Scientist: The binder covers a surface made mostly of β-strands, where aromatic and aliphatic side chains lie alongside arginines. The target is a PqqD family peptide modification chaperone from Lactobacillales.

The target sequence is: MNLKIYVKDINVRVRKFRDDYYLLANGKTYLLNYLGAVVLKYINTDIDIKDLVFKIKSVFSEQSEETIESDIQAFITFLLDEEVIIEDE

The starting design, an 84-residue minibinder, is: MSVEEEFEELEVELYGLIEKYLKKAQAKGKGPSGDDKVINRLAYKGIQISERFDEAKSKKEKEKLKKQLKEVIKAVEKRLKELQ

Structure prediction before any mutation:
Amino acid sequence: MNLKIYVKDINVRVRKFRDDYYLLANGKTYLLNYLGAVVLKYINTDIDIKDLVFKIKSVFSEQSEETIESDIQAFITFLLDEEVIIEDE
Amino acid sequence: MSVEEEFEELEVELYGLIEKYLKKAQAKGKGPSGDDKVINRLAYKGIQISERFDEAKSKKEKEKLKKQLKEVIKAVEKRLKELQ
């Protein structure tokens, strides 16, 4: 999994209020959990996937690394489907 | 109470309404966003007001943004009742 190949759409904004993260994109508002906020932060970066999983597991300690990685992939698919991110060719 | 404290209480109210709306939409098998365009536009506007408040330098500007946020909250509440 390589987050370097994705870029956020120009209209994407993330607003943190207390413990919650709100994604604003394409006239829609989404509620993010910690996993979603971290994944979105590291879009278009060279982050090692193991380091990203480790960051998320520090908060989601009851989840396996395999489950966390699967959830990251599902969230990236969601971001692509909503056109929040695109592949940078 | 300071204008900053009053504004934060309004933010708690607005984001609480948005959170409840989004969770209700998800419980009905929709994604984490609701599909009501009025609520989504109002939420976007409220979040922009929050961002401008963080950047505001004067008490006069902060008071103006506080009043604007109150109006957004009223509009969100009205729309939520219409959707019931």
């Amino acid at each position: 999994m390589n987050l370097k190949i994705y870029v956020k759409d120009i209209n994407v904004r993330v607003r943190k209020f207390r413990d919650d993260y709100y994604l604003l994109a394409n006239g829609k508002t989404y509620l993010l959990n910690y996993l979603g906020a971290v994944v979105l932060k590291y879009i278009n970066t060279d982050i090692d996937i193991k380091d990203l999983v480790f960051k998320i597991k520090s908060v989601f300690s009851e989840q396996s690394e395999e489950t966390i990685e699967s959830d990251i992939q599902a969230f990236i698919t969601f971001l692509l489907d909503e056109e929040v991110i695109i592949e940078d060719e | 109470m300071s204008v900053e404290e009053e504004f934060e209480e309004l933010e708690v109210e607005l984001y609480g309404l948005i959170e409840k709306y989004l969770k209700k939409a998800q419980a009905k098998g929709k994604g984490p966003s609701g599909d009501d365009k009025v609520i989504n536009r109002l939420a976007y506007k409220g979040i922009q007001i929050s961002e401008r408040f963080d950047e505001a330098k004067s008490k006069k500007e902060k008071e103006k943004l506080k009043k604007q946020l109150k109006e957004v909250i009223k509009a969100v509440e009205k729309r939520l009742k219409e959707l019931q």

Colleague: It meets that surface with two helices and the loop between them. All structures and binding outcomes here are computed, not measured.

Scientist: Binder Ser50, in the second helix, only grazes target Arg15. Is the S50Q design worse at binding than the starting design?

Colleague: Yes, it is predicted to be worse. No reliable bound arrangement emerges, so I can only suggest that glutamine is too long for the space beside the arginine.

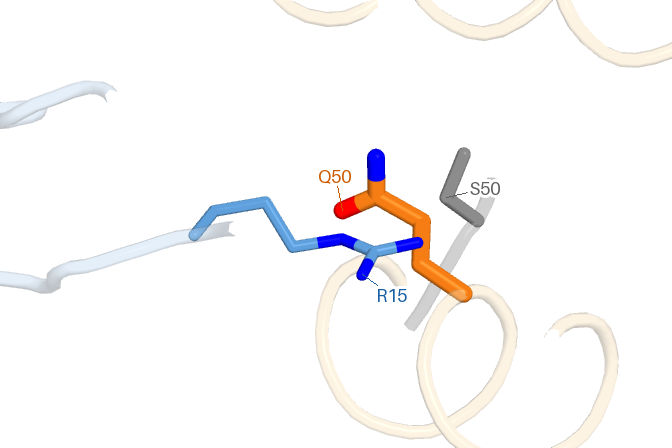
S50Q is shown beside target Arg15, with the old side chain in gray, the new one in orange and target residues in blue. Only one of the repeated predictions is pictured each time, with dashes for its possible hydrogen bonds; some don't hold up in repeat predictions, and the text doesn't count them.

Scientist: Binder Tyr15, in the first helix, rests against target Phe17 and Tyr22. In which direction does Y15F push binding?

Colleague: Downward, in the prediction, and the binder's placement is uncertain. Phenylalanine keeps the ring but lacks the hydroxyl, which suggests that this polar group matters.

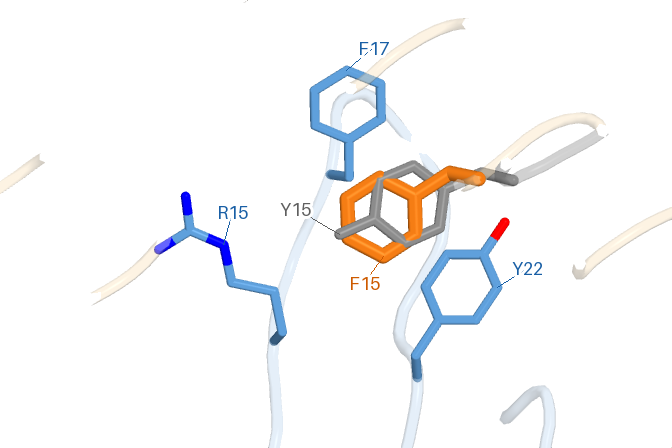
Y15F is shown with target Arg15, Phe17 and Tyr22.

Scientist: Binder Ala43, in the second helix, touches target Thr29. Is A43E tolerated without loss of affinity?

Colleague: No, predicted affinity is lost, with no dependable structure of the complex. A snug site for a methyl group may not accommodate a longer, charged side chain that needs water around it.

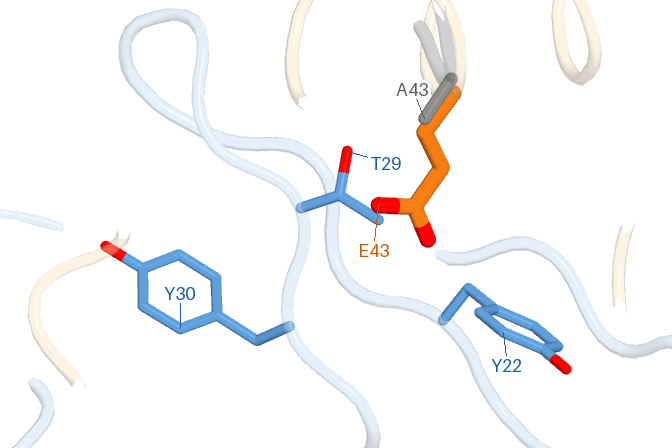
A43E is laid onto the earlier design's pose, with target Tyr22, Thr29 and Tyr30.

Scientist: Binder Glu51, also in the second helix, lies against target Arg15. For E51Y, what is the direction of any change in binding?

Colleague: Downward: modelled binding deteriorates, and the new contacts are unclear. Tyrosine adds bulk and removes a negative charge beside an arginine, and either could be costly.

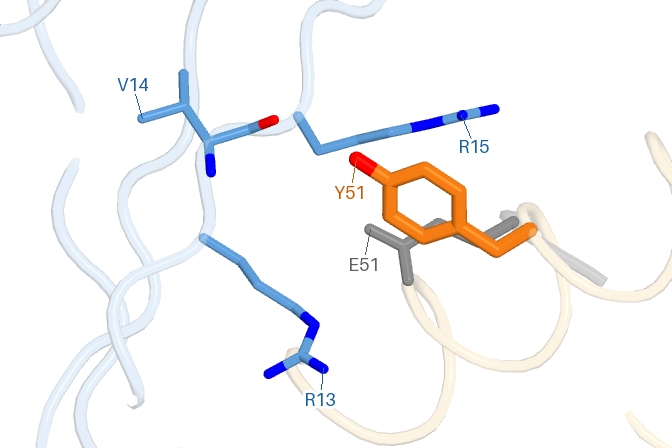
E51Y is laid onto the earlier design's pose, with target Arg13, Val14 and Arg15.

Scientist: Back to binder Ala43, against target Thr29. Tighter or looser binding after A43H?

Colleague: Looser, as computed, with no trustworthy placement. Histidine and glutamate differ in chemistry but are both much larger than alanine, so crowding is a plausible shared cause.

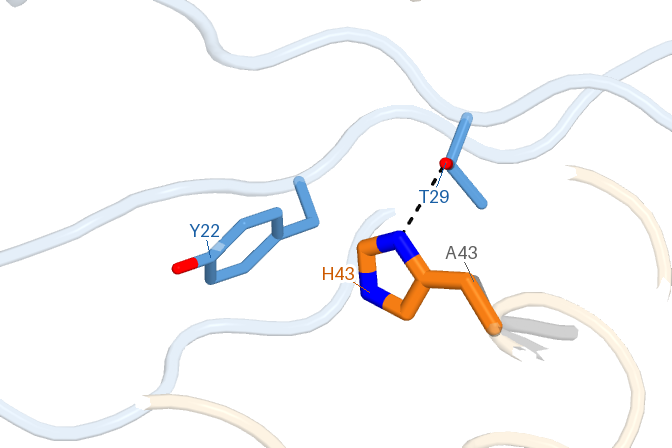
A43H is shown with target Tyr22 and Thr29.

Scientist: Y15I replaces the binder ring that meets target Phe17 and Tyr22. What happens to binding?

Colleague: It is expected to go down, and the complex is poorly defined. Isoleucine is hydrophobic, but its short, branched shape probably cannot replace a flat ring with a polar tip.

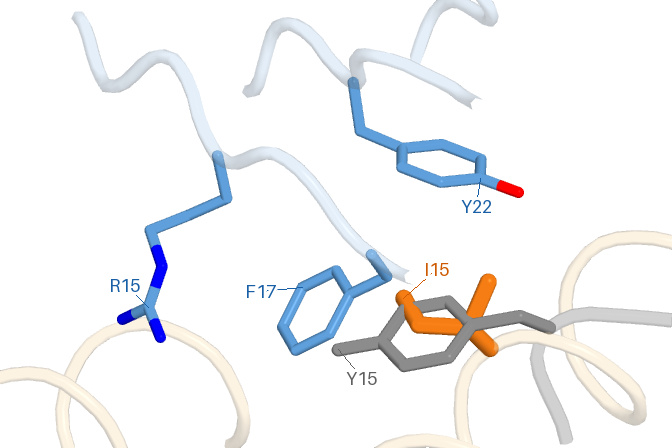
Y15I is shown with target Arg15, Phe17 and Tyr22.

Scientist: Pro32, in the binder's loop, touches Phe78 on a target helix. Is the P32K design worse at binding than the running best?

Colleague: Yes, the prediction is worse, without a convincing bound pose. Proline restricts the backbone and fits well against aromatic rings, so a flexible lysine may sacrifice both loop shape and packing.

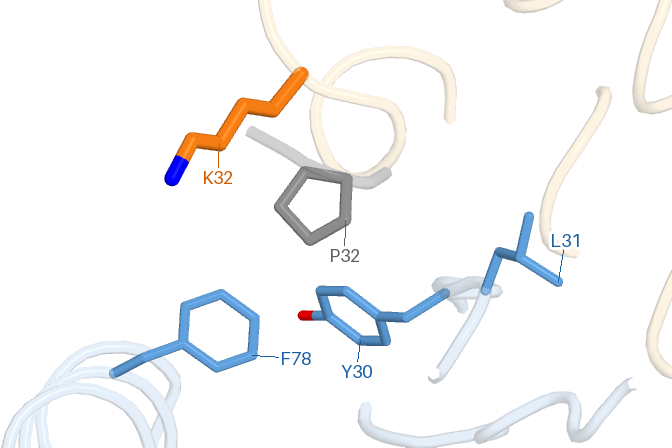
P32K is laid onto the earlier design's pose, with target Tyr30, Leu31 and Phe78.

Scientist: Consider binder Ser50 again, with its light touch on target Arg15. In which direction does S50N push binding?

Colleague: Downward, by prediction, and the geometry is unresolved. Both amides fare worse than serine, which hints that this position needs something small. The starting design is still the running best.

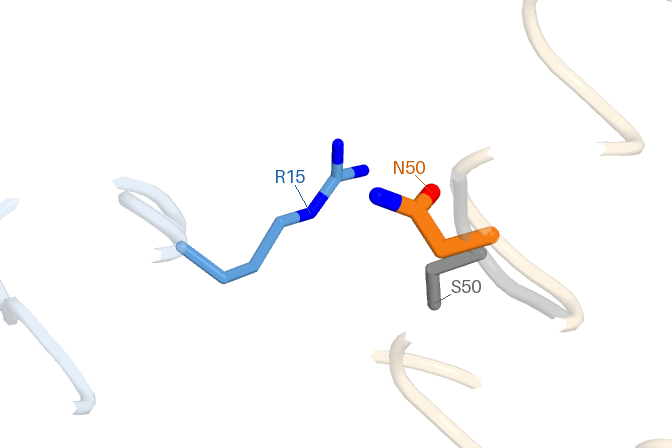
S50N is laid onto the earlier design's pose, beside target Arg15.

Scientist: Binder Leu14, in the first helix, has no lasting contact with the target. Is L14F tolerated without loss of affinity?

Colleague: Yes, and predicted affinity even improves, so L14F is carried forward. Phe14 has no lasting target contact either, but other contacts shift. Binder Leu22 trades target Tyr30 for Tyr22, and binder Pro32 picks up target Tyr30. Binder Asn40 leaves target Lys28 and hydrogen-bonds to the backbone of target Thr29. The larger ring may alter the binder's internal packing and so reseat it.

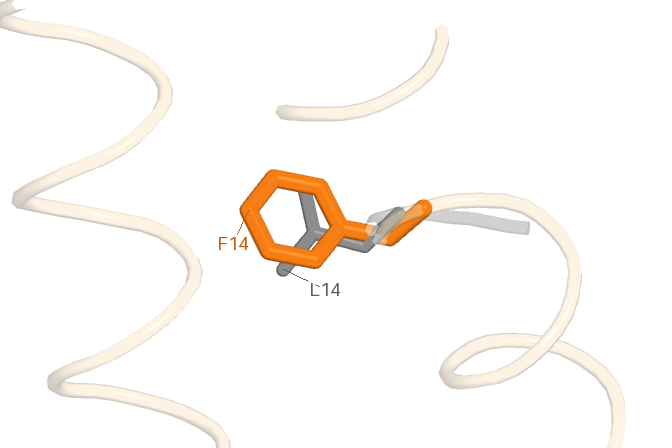
L14F is shown, with no target residue near enough to be drawn.

Scientist: In this running best, binder Tyr15 hydrogen-bonds to target Arg15 while touching target Phe17 and Tyr22. For Y15W, which way does binding move, if at all?

Colleague: Downward: computed binding deteriorates sharply, and no credible pose remains. Tryptophan is aromatic, but it is wider and probably cannot put a polar group where the hydroxyl sits.

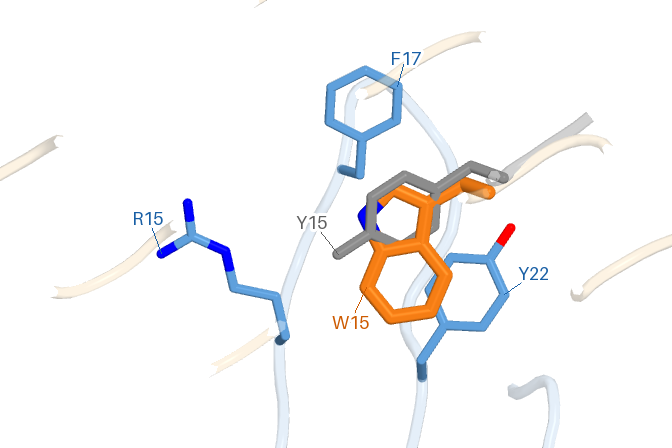
Y15W is shown with target Arg15, Phe17 and Tyr22.

Scientist: Take the same binder tyrosine, with its hydrogen bond and aromatic partners. Tighter or looser after Y15M?

Colleague: Far looser, in the prediction, with the arrangement again uncertain. Methionine is adaptable but has neither ring nor hydroxyl. Together, the replacements at this position suggest that the site needs both.

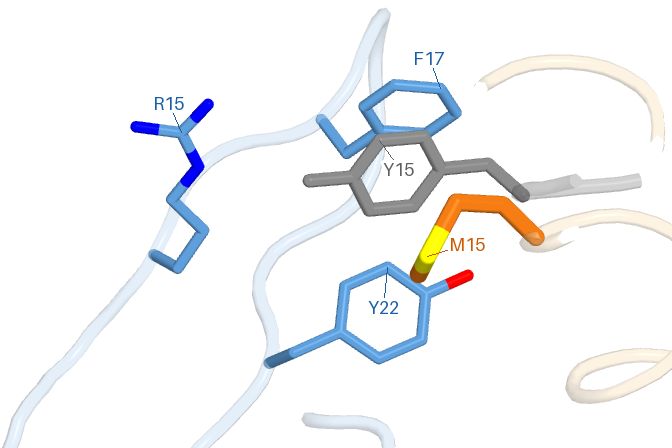
Y15M is shown with target Arg15, Phe17 and Tyr22.

Scientist: Binder Ile47, in the second helix, nestles against target Arg15, Tyr22 and Leu24. What happens to binding in the I47L design?

Colleague: It is predicted to go down. Leucine touches the same residues, so the contacts do not explain the loss. Isoleucine branches closer to the backbone and may simply fit more closely.

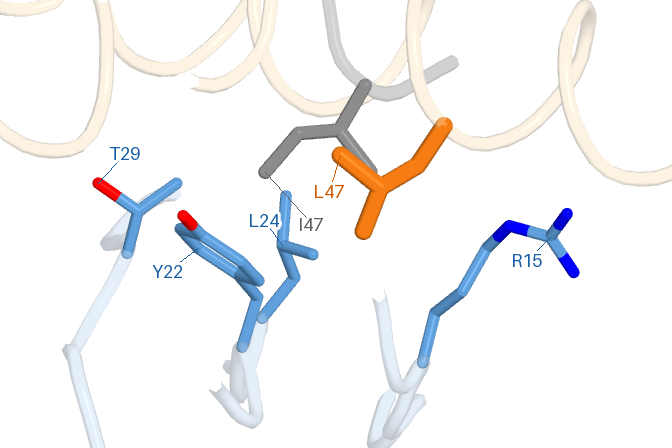
I47L is shown with target Arg15, Tyr22, Leu24 and Thr29.

Scientist: The binder's own Lys28, in the first helix, makes no persistent target contact. Is the K28E design worse at binding than the running best?

Colleague: No, it is predicted to be better, and K28E joins L14F. Glu28 also makes no persistent contact, while binder Glu51 gains packing against target Arg13. Reversing the charge might suit an arginine-bearing surface from a distance, but the contacts offer no direct explanation.

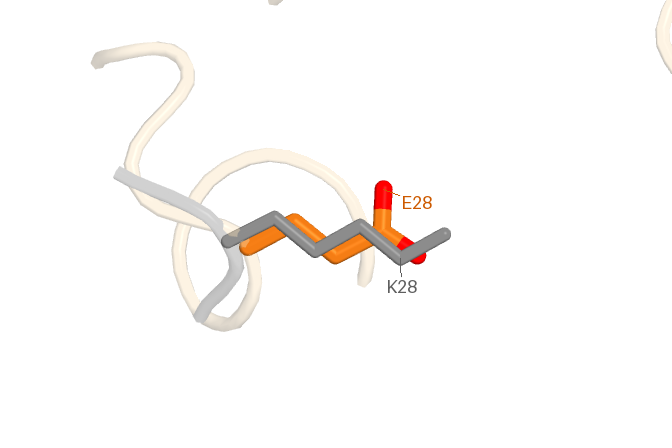
K28E is shown, with no target residue close enough to appear.

Scientist: Binder Lys23, in the first helix, leans on target Leu31. In which direction does K23D push binding?

Colleague: Downward, as modelled. Aspartate hardly reaches target Leu31. Binder Leu22 loses target Tyr22, and the hydrogen bonds from binder Pro32 and Asn40 to the target backbone disappear. Lysine's long hydrocarbon stem probably supplies packing that a short carboxylate cannot, helping to hold nearby contacts in place.

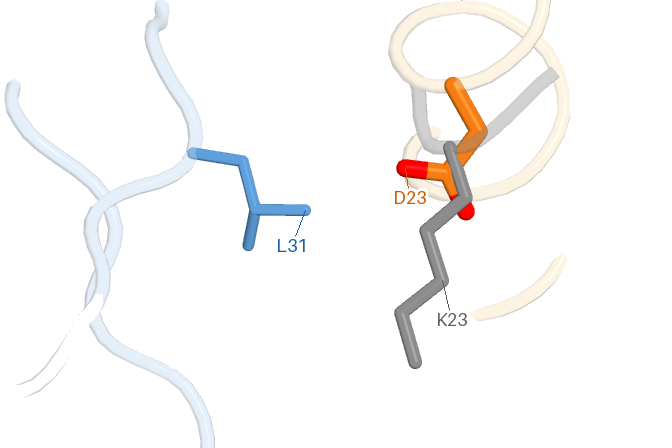
K23D is shown beside target Leu31.

Scientist: Binder Glu51 now lies against target Arg13 and Arg15, forming a salt bridge with Arg13. Is E51K tolerated without loss of affinity?

Colleague: No, predicted affinity falls steeply. Lysine puts a positive charge near target Arg13. Binder Ser33 gains contact with target Lys28, but binder Tyr15 and Pro32 lose their hydrogen bonds, and binder Leu22 parts from target Tyr22. Attraction probably turns into repulsion. Since neutral tyrosine also fares worse here, the negative charge appears valuable.

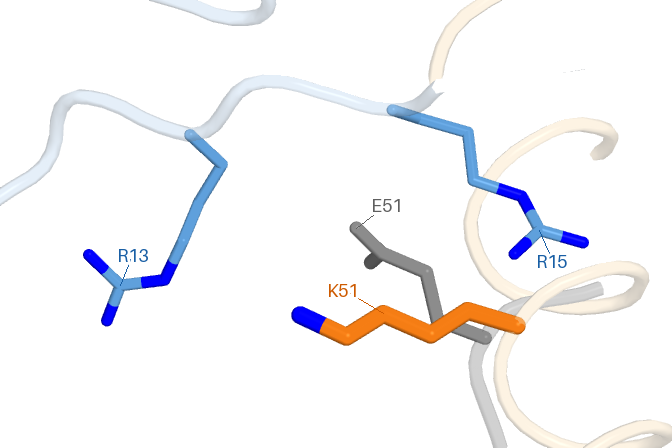
E51K is shown with target Arg13 and Arg15.

Scientist: Binder Pro32 now touches target Tyr30 and Phe78, and its backbone hydrogen-bonds to that of target Leu31. For P32R, what is the direction of any change?

Colleague: Downward: predicted binding deteriorates. Arginine keeps both aromatic contacts and adds target Phe75, but the bond to target Leu31 goes. Binder Ser33 gains a hydrogen bond to target Thr29, while binder Asn40 and Tyr44 lose theirs, and Tyr44 also leaves target Lys28. As with lysine, the likely cost is the loop shape that proline imposes.

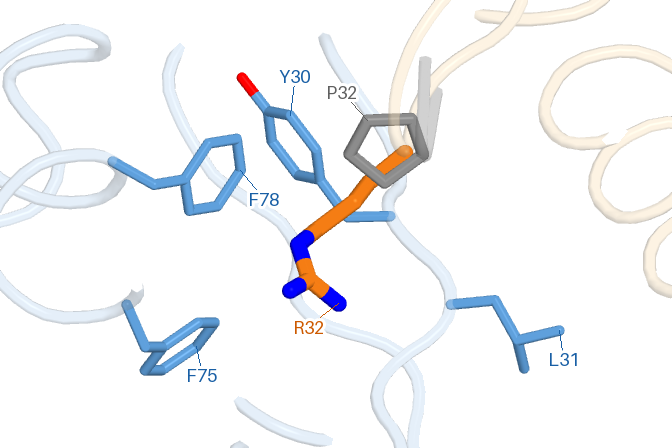
P32R is shown with target Tyr30, Leu31, Phe75 and Phe78.

Scientist: Binder Leu22, in the first helix, sits against target Tyr22 and Leu31. Tighter or looser binding after L22F?

Colleague: Tighter, by prediction, and the change is kept. Phenylalanine retains both partners and also reaches target Thr29. Binder Ile18 gains contact with target Tyr22, and the backbone of binder Asn40 gains a hydrogen bond to target Thr29. The broader ring probably covers this patch of the strands more fully.

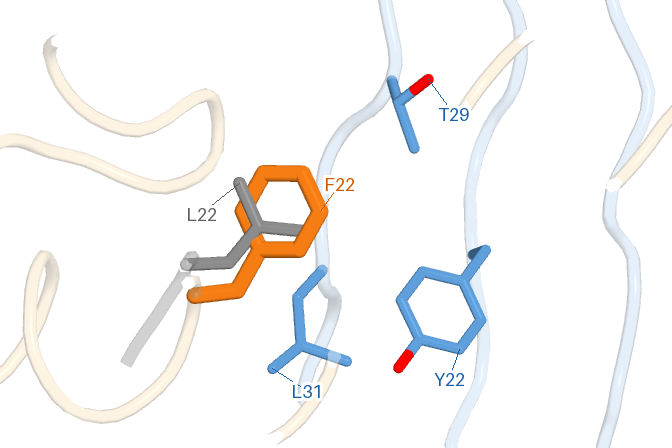
L22F is shown with target Tyr22, Thr29 and Leu31.

Scientist: Which design is best overall?

Colleague: L14F+K28E+L22F, which is predicted to bind far better than the starting design and has a confidently modelled interface.

Its sequence is: MSVEEEFEELEVEFYGLIEKYFKKAQAEGKGPSGDDKVINRLAYKGIQISERFDEAKSKKEKEKLKKQLKEVIKAVEKRLKELQ

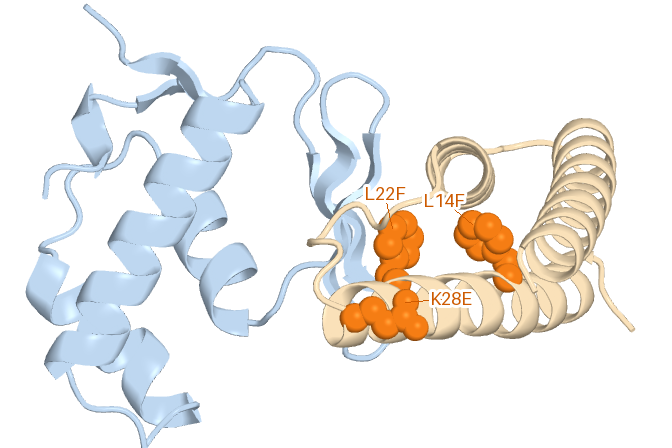
The whole final complex is shown with the target in pale blue, the binder in pale orange and the side chains that differ from the start as orange spheres.

Scientist: So what does this target want from a binder?

Colleague: The predictions favor close hydrophobic packing across the strands. Binder Phe22 covers target Tyr22, Thr29 and Leu31, with binder Ile18 also against Tyr22, and β-branched binder Ile47 meets target Arg15, Tyr22 and Leu24. Binder position 15 favors tyrosine, with a ring for target Phe17 and Tyr22 and a hydroxyl for target Arg15.

They also favor acidic partners for the arginines: binder Glu51 for target Arg13, and binder Glu11 and Asp54 for target Arg15, though those last two are not varied here. Binder Lys23 offers a long stem to target Leu31 and a salt bridge to target Asp20, while binder Pro32 sets the loop against target Tyr30 and Phe78. Away from the interface, binder Phe14 and Glu28 seem to help indirectly.

The changes to avoid, according to the predictions, are larger side chains at binder positions 43 and 50, a positive charge or aromatic ring at 51, a short acid at 23 and long basic residues at 32. Even substitutions as conservative as Y15F and I47L are expected to weaken binding.